# Shaping a minibinder for a Hymenobacter TonB family protein

The starting design is a 70-residue minibinder, two helices joined by a loop, set against a TonB family protein from Hymenobacter (possibly a single domain of it). All structures and outcomes here are model predictions, not experimental results.

Target: MKHCSGCRYPVYKDGGVEGMLWAIGKNVRFPEHLQKDGKVFVQFTINEQGQVRNAVVKQGFRPDADSAAVRAVRLLGEFTPALDAQGRPIAVRQTVPVTFSLQ

Starting binder: SKRRELERYFRRALRVFERNRGLVEQYQSMPHAGPDDDEDEEEEAERLRILTELQDLLSPFFRGWNRLLQ

Folding the sequences together gives this model.
């Protein structure tokens, strides 16, 4: 793997990766009549201002869960933006899982 | 009370993160691969693996949390 000295990956401002996962989970609407476990993978862009944009389903489970997962991602607050090797803000893509468990 | 139940779910999530501090730190310490497409795919896959493992551990608490609010 090529290491990019000076590059930065985006960090969720309200608690980093822990805060991000908590924010997604607390805002997801669980579908009614869930009969099996499933996951939705949501891909989105974090722009040069650290804002979430263009959230889409990368891999779906069922339509109502897919919609709930995308909505939860769209409700995320700001990130610190990604930086290139020269310290300039850049847009990056991220994919997150949203798990729907029967348990 | 509803507030006490919500605080209980929040504390359970905090315990998951504390018990899995190694994964959280691994995610936070991953070097960014830069703009190489192949290396970006490898980094992306590993980040997703870690996020998935953490999210799976949290998922049972979120079902209860969301039923309480919704």
């Amino acid at each position: 793997m090529k290491h990019c000295s000076g590059c930065r990956y985006p960090v969720y401002k309200d608690g980093g990766v822990e805060g991000m996962l908590w924010a997604i989970g607390k805002n997801v609407r669980f579908p009614e009549h869930l009969q099996k476990d499933g996951k939705v993978f949501v891909q989105f862009t974090i722009n040069e201002q650290g804002q979430v944009r263009n959230a889409v389903v990368k891999q779906g489970f069922r339509p109502d869960a897919d919609s709930a997962a995308v909505r939860a991602v769209r409700l995320l607050g700001e990130f610190t933006p990604a930086l290139d090797a020269q310290g300039r803000p850049i847009a990056v893509r991220q994919t997150v899982p949203v798990t729907f468990s029967l348990q | 009370s509803k507030r006490r139940e919500l605080e209980r779910y929040f504390r359970r999530a905090l315990r998951v993160f504390e018990r899995n501090r190694g994964l959280v730190e691994q995610y936070q310490s991953m070097p960014h691969a830069g703009p190489d497409d192949d290396e970006d795919e490898e980094e992306e896959a590993e980040r997703l693996r870690i996020l998935t493992e953490l999210q799976d551990l949290l998922s049972p608490f979120f079902r209860g949390w969301n039923r309480l609010l919704q």

Binder helix 1 lies along the target helix carrying E18, L21 and W22. Helix 2 runs between that helix and the target's strand residues around P97 and T99, while the loop reaches target Y9. Every swap is in the binder, and each variant is built on the running best and compared with it.

## The target's helix and neighbouring strand

Problem: Binder H32 lies against target C7, R8 and Y9 and makes a backbone hydrogen bond with C4. Q55 and S59 both hydrogen-bond to target T99. What do H32A, Q55M and S59A do?

Solution: The variant is predicted to bind more tightly and becomes the running best. Those hydrogen bonds disappear, but A32 and A59 keep their side-chain neighbours, and M55 reaches target L21, I24 and P97. Burying methionine between helix and strand plausibly helps, though no swap is isolated.

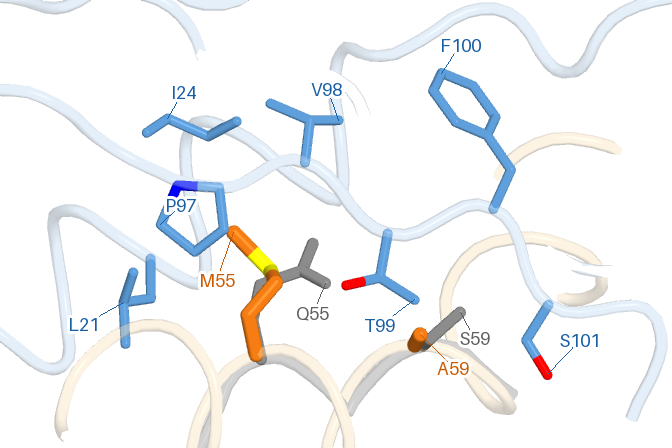
Q55M and S59A near target L21, I24, P97 and T99, with old side chains gray, new ones orange and target residues blue. Only one of the repeated predictions is pictured each time, with dashes for its possible hydrogen bonds; the text counts only contacts that most of the models share.

Problem: In helix 1, F17 covers target E18 and L21, and V24 touches E18. How does F17N with V24H fare?

Solution: The modelled interaction gets weaker. H24 adds target V17, but N17 has no steady partner. A small polar amide probably cannot replace the ring's cover over L21.

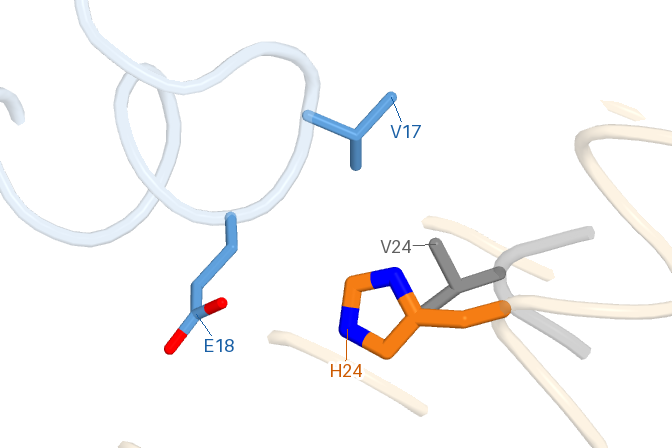
V24H beside target V17 and E18.

Problem: Loop residue P35 has no lasting contact, while F62 rests on target W22 and G25. What follows from F17Y, P35L and F62W?

Solution: Predicted binding is greatly reduced. L35 finds target V92 and W62 adds L21, but Y17 loses its contacts and binder W65 leaves target W22. The enlarged rings may fit this helix poorly.

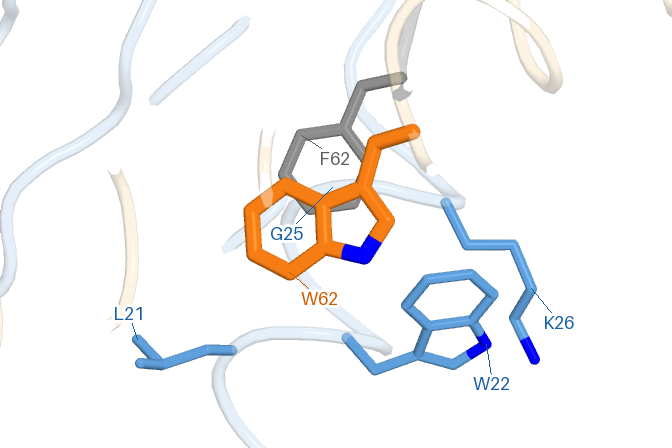
F62W with target L21, W22, G25 and K26.

## Along helix 2

Problem: Binder Q28 only grazes target V17, and T52 sits against target K39 and P97. What about Q28N and T52D?

Solution: Predicted binding is essentially unchanged, so the running best stays. N28 remains marginal, and D52 adds a salt bridge to K39. Exposed charge pairs often gain little, because water already satisfies both partners.

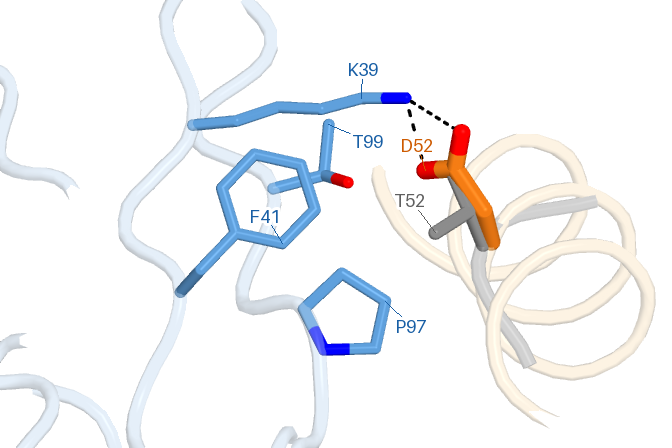
T52D among target K39, F41, P97 and T99.

Problem: Binder E44 skims target R93. R63 touches target F30 and hydrogen-bonds to the L102 backbone, and N66 bonds to the V28 backbone. What happens with E44P, R63Y and N66S?

Solution: The modelled interaction stays about as strong, and the swaps are not kept. P44 brushes target Y9, Y63 lies against F30 and L102, and S66 bonds to the F30 backbone. Binder L48 loses target V96 and P97, so gains and losses may cancel.

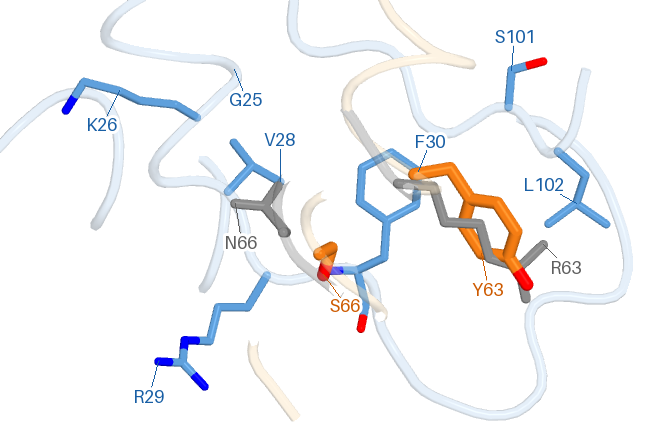
R63Y and N66S near target V28, R29, F30 and L102.

Problem: Binder L48 nestles among target F41, T95, V96 and P97, L54 touches target L21, and A33 has no steady contact. What is the effect of A33S, L48Y and L54D?

Solution: This variant is expected to be a much weaker binder. It cannot be placed on the target with confidence, so its contacts are unknown. Crowding at 48 and a charge beside nonpolar L21 are both plausible causes.

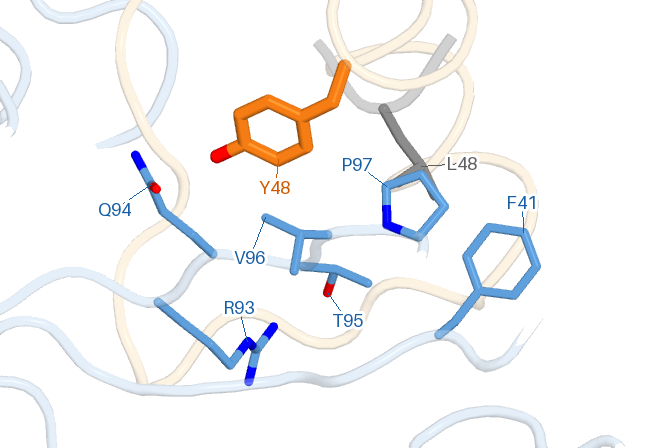
L48Y with target F41, T95, V96 and P97.

## The loop and the nonpolar centre

Problem: Binder A32 touches target C7, R8 and Y9, F17 covers target E18 and L21, and E44 is peripheral. How do F17E, A32N and E44I compare?

Solution: The modelled interaction gets much weaker. N32 bonds to the target's C7 backbone but loses Y9, and neither E17 nor I44 holds a contact. Losing the ring at 17 is again suspect, perhaps worsened by placing an acid near target E18.

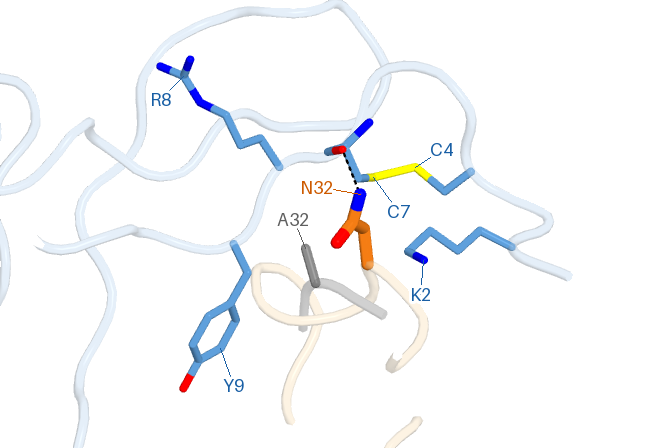
A32N beside target C7, R8 and Y9.

Problem: Binder F10 leans on target W22, and G34 has no steady partner. What do F10R and G34V change?

Solution: Predicted binding holds about level, and neither swap is carried forward. R10 still meets W22, and V34 just brushes target M1. Arginine can lie flat against an aromatic ring, which may explain the tolerance.

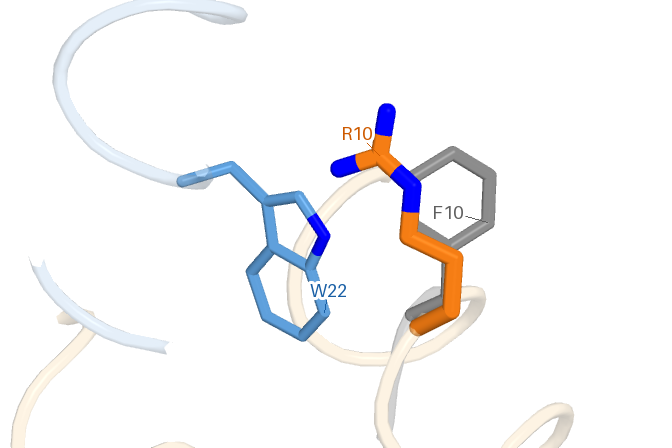
F10R against target W22.

Problem: Binder L51 contacts target M20, L21, V96 and P97, M55 contacts L21, I24 and P97, and F62 rests on W22 and G25. What comes of L51E, M55E and F62Y?

Solution: Together they are predicted to destabilize the complex severely. E51 hydrogen-bonds to target Q94 and E55 to T99, but they give up M20 and I24 respectively, and Y62 leaves W22. The new bonds probably cannot repay the cost of putting charges into a greasy groove.

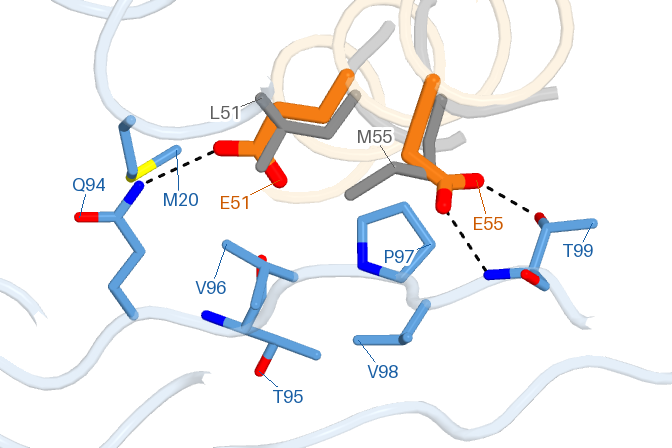
L51E and M55E near target M20, Q94, P97 and T99.

Problem: Neither G34 nor P35 in the binder's loop holds on to the target. Where do G34V and P35I lead?

Solution: No real change in binding is predicted, so the running best stands. V34 grazes target K2 and I35 meets V92, contacts that seem too peripheral to matter.

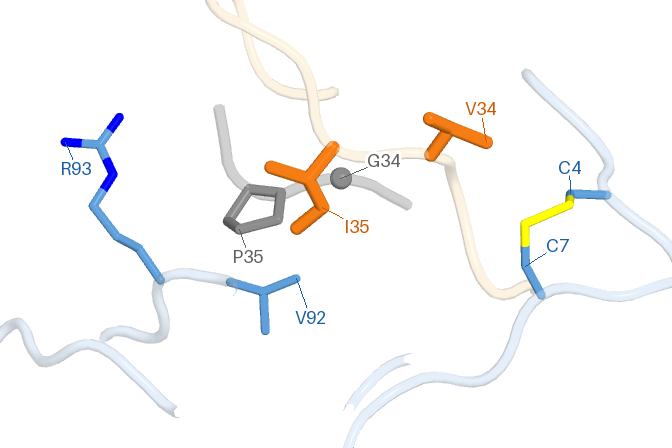
P35I and G34V near target C4, C7, V92 and R93, with the old binder laid onto the new pose.

## Around the rim

Problem: Binder R47 lies against target Y9, R63 touches target F30, and N66 bonds to the V28 backbone. What results from R47W, R63Y and N66E?

Solution: The variant is predicted to bind far more weakly. W47 hydrogen-bonds to Y9, Y63 keeps F30, and E66 bonds to the F30 backbone, but binder A32 loses target C7 and R8. Since R63Y was tolerated earlier, suspicion falls on the other two swaps; tryptophan may displace the loop.

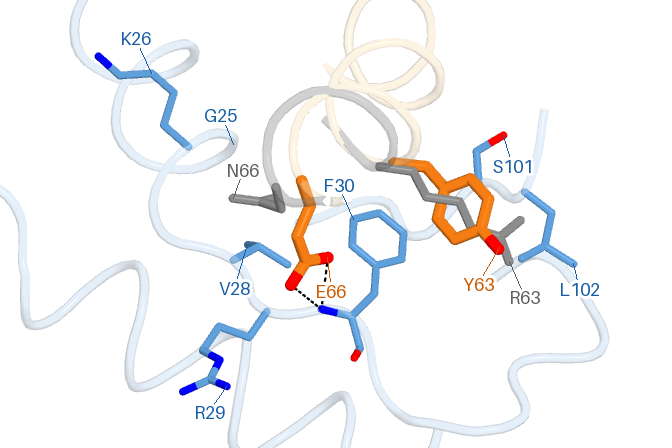
N66E and R63Y near target V28, R29, F30 and L102.

Problem: Binder V24 touches target E18, and F62 sits over target W22 and G25. How does the complex respond to V24R and F62K?

Solution: Predicted binding drops sharply. R24 forms a salt bridge with E18, but K62 abandons the target helix for the T99 backbone, and binder F17 loses target L21. Uncovering the helix likely outweighs the new charge pair.

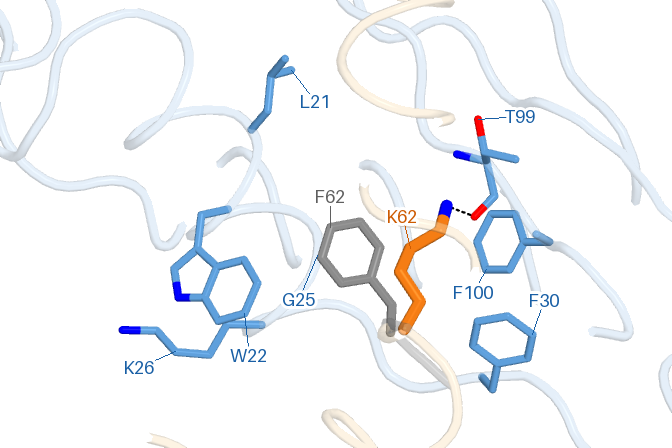
F62K with target W22, G25, F30 and T99.

Problem: V24 meets target E18, A32 meets target C7, R8 and Y9, and M55 spans target L21, I24 and P97. What do V24H, A32Y and M55L bring?

Solution: A much weaker binder is expected. H24 hydrogen-bonds to E18 and Y32 makes a backbone bond with target C4. L55, however, touches only P97, V98 and T99, which suggests that branched leucine lacks methionine's reach to the target helix.

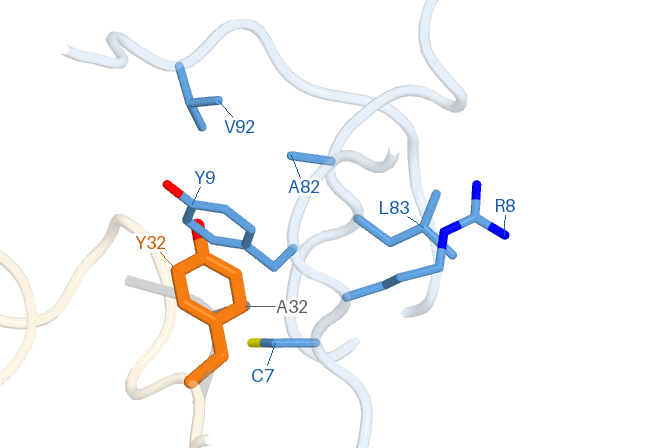
A32Y near target C7, R8, Y9 and V92.

Problem: Binder A13 sits against target W22, and V24 against target E18. What is the outcome of A13S and V24M?

Solution: The modelled interaction weakens greatly. S13 hydrogen-bonds to W22 and M24 adds target V17, while binder M55 loses target L21. The contacts hardly explain so large a drop, though a longer residue at 24 might shift the helices.

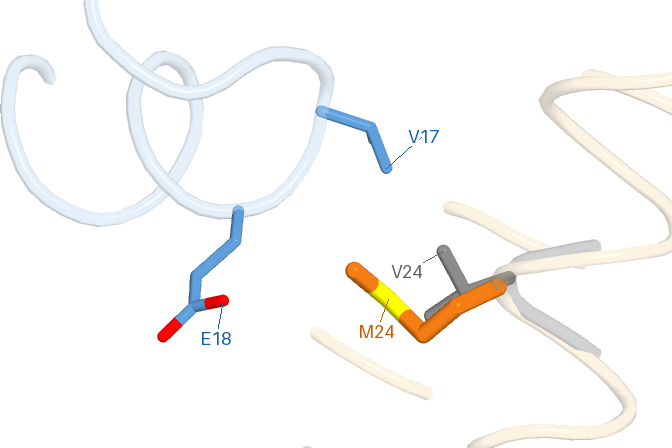
V24M next to target V17 and E18.

Problem: Binder P35 and D36 have no steady target contacts. What happens with P35E and D36E?

Solution: Predicted binding is about the same, and the swaps are set aside. Neither glutamate finds a lasting partner, so this stretch probably faces solvent.

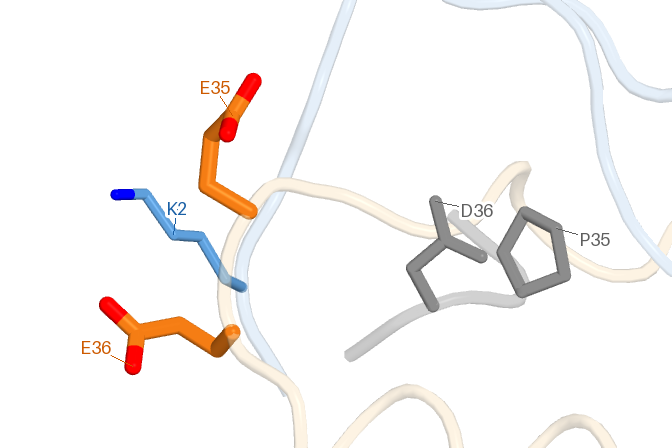
P35E and D36E with target K2, the old binder laid onto the new pose.

Problem: P35 is free, R47 contacts target Y9, and R63 contacts target F30 and the L102 backbone. How do P35A, R47L and R63Q fare?

Solution: Binding is predicted to be weaker. A35 skims target M1 and K2, L47 keeps Y9, and Q63 keeps F30 while bonding to the S101 backbone instead. Losing two long, charged side chains may matter, but the contacts give no clear cause.

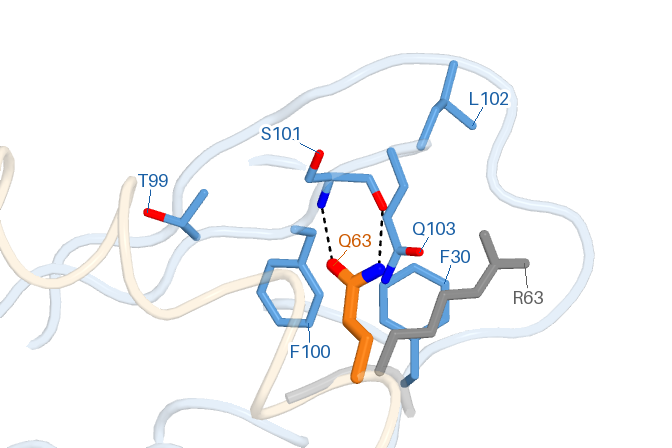
R63Q near target F30, S101, L102 and Q103.

## Facing target L21, W22 and T99

Problem: Binder Q28 grazes target V17, and F62 rests on target W22 and G25. What do Q28N and F62H do?

Solution: The pair is predicted to stabilize the complex, and this variant becomes the running best. H62 keeps both neighbours, adds target K26 and hydrogen-bonds to the backbone of L21 and W22. Binder Q70 also gains bonds to the target's V28 and F30 backbone. N28 stays marginal, so the compact polar ring is the likelier cause, although it is never tested alone.

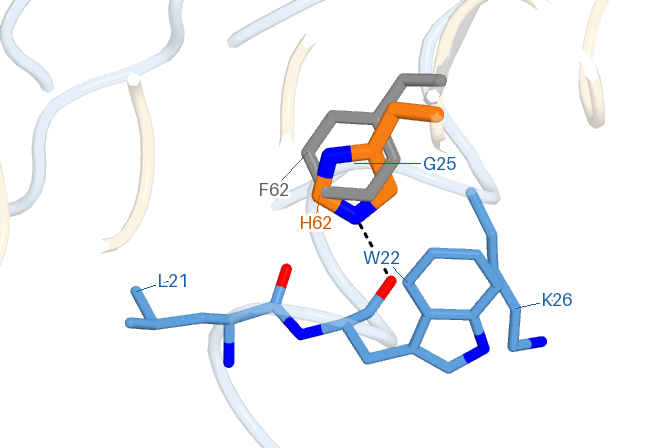
F62H against target L21, W22, G25 and K26.

Problem: Binder F17 and L58 both touch target L21, while E43 has no steady partner. What follows from F17H, E43K and L58R?

Solution: Predicted binding is heavily reduced. R58 retains L21 and forms a salt bridge with target E18, but H17 and K43 hold no contacts, and binder F10 and A13 leave target W22. Helix 1 appears to loosen without its phenylalanine.

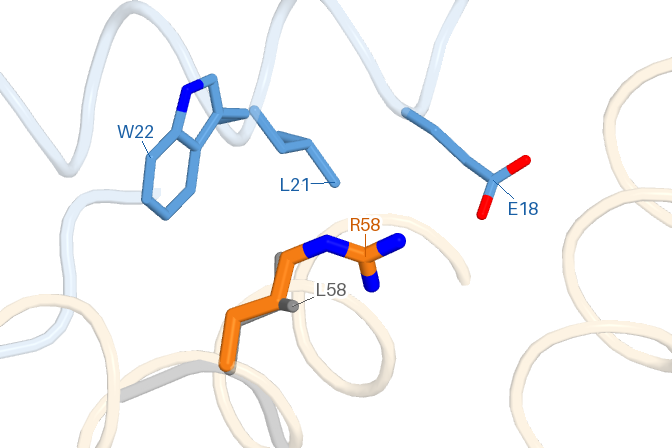
L58R with target E18, L21 and W22.

Problem: V24 touches target E18, D56 forms a salt bridge with target K39 and bonds to T99, and R63 lies against target F30 and Q103. What about V24W, D56W and R63M?

Solution: This variant is expected to bind much more weakly. W24 adds target V17, W56 spreads over target D37, G38 and T99 to S101, and M63 adds S101. Yet both polar links at 56 vanish, and binder A32 loses target C7 and R8. The added bulk may unseat the binder.

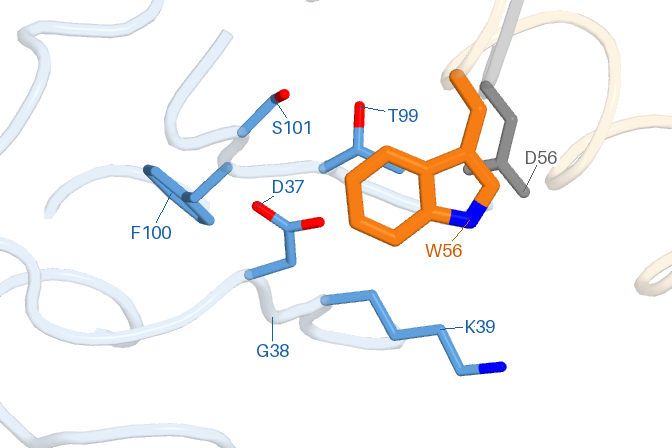
D56W among target D37, G38, K39, T99, F100 and S101.

## What the target asks of a binder

The best design carries Q28N, H32A, Q55M, S59A and F62H. It is predicted to bind far more tightly than the start, with a confidently modelled interface.

Final binder: SKRRELERYFRRALRVFERNRGLVEQYNSMPAAGPDDDEDEEEEAERLRILTELMDLLAPFHRGWNRLLQ

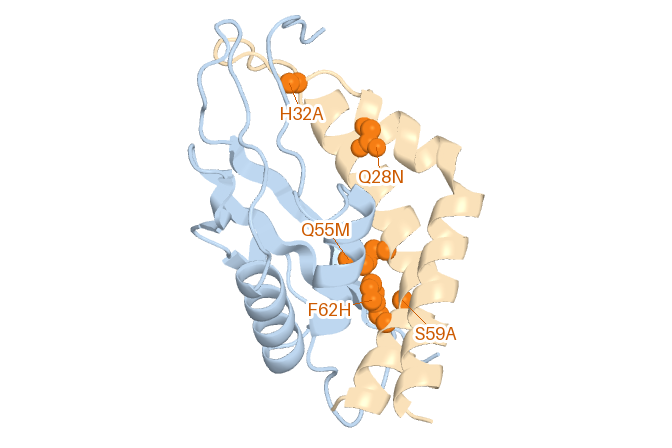
The whole final complex, with the target pale blue, the binder pale orange and side chains that differ from the start as orange spheres.

The predictions favor a nonpolar core, with binder L48, L51, L54, M55 and L58 covering the surface from target L21 to P97. Methionine suits 55, where it spans helix and strand. They also favor phenylalanine at 17, since every replacement loses its contacts, and a compact ring at 62, preferably histidine, against target W22 and G25. Around this core, the favored design keeps small side chains at 13, 24, 32 and 59, aspartate at 56 for target K39 and T99, and arginine at 47 and 63. Positions 10, 34 to 36 and 52 appear tolerant.

Most swaps come in groups, so individual effects remain inferences. With that caution, the predictions argue against charges in the core, larger residues at 24, and tryptophan, tyrosine or lysine at 62. They do not favor extra hydrogen bonds or salt bridges bought at the cost of close packing on the target's helix.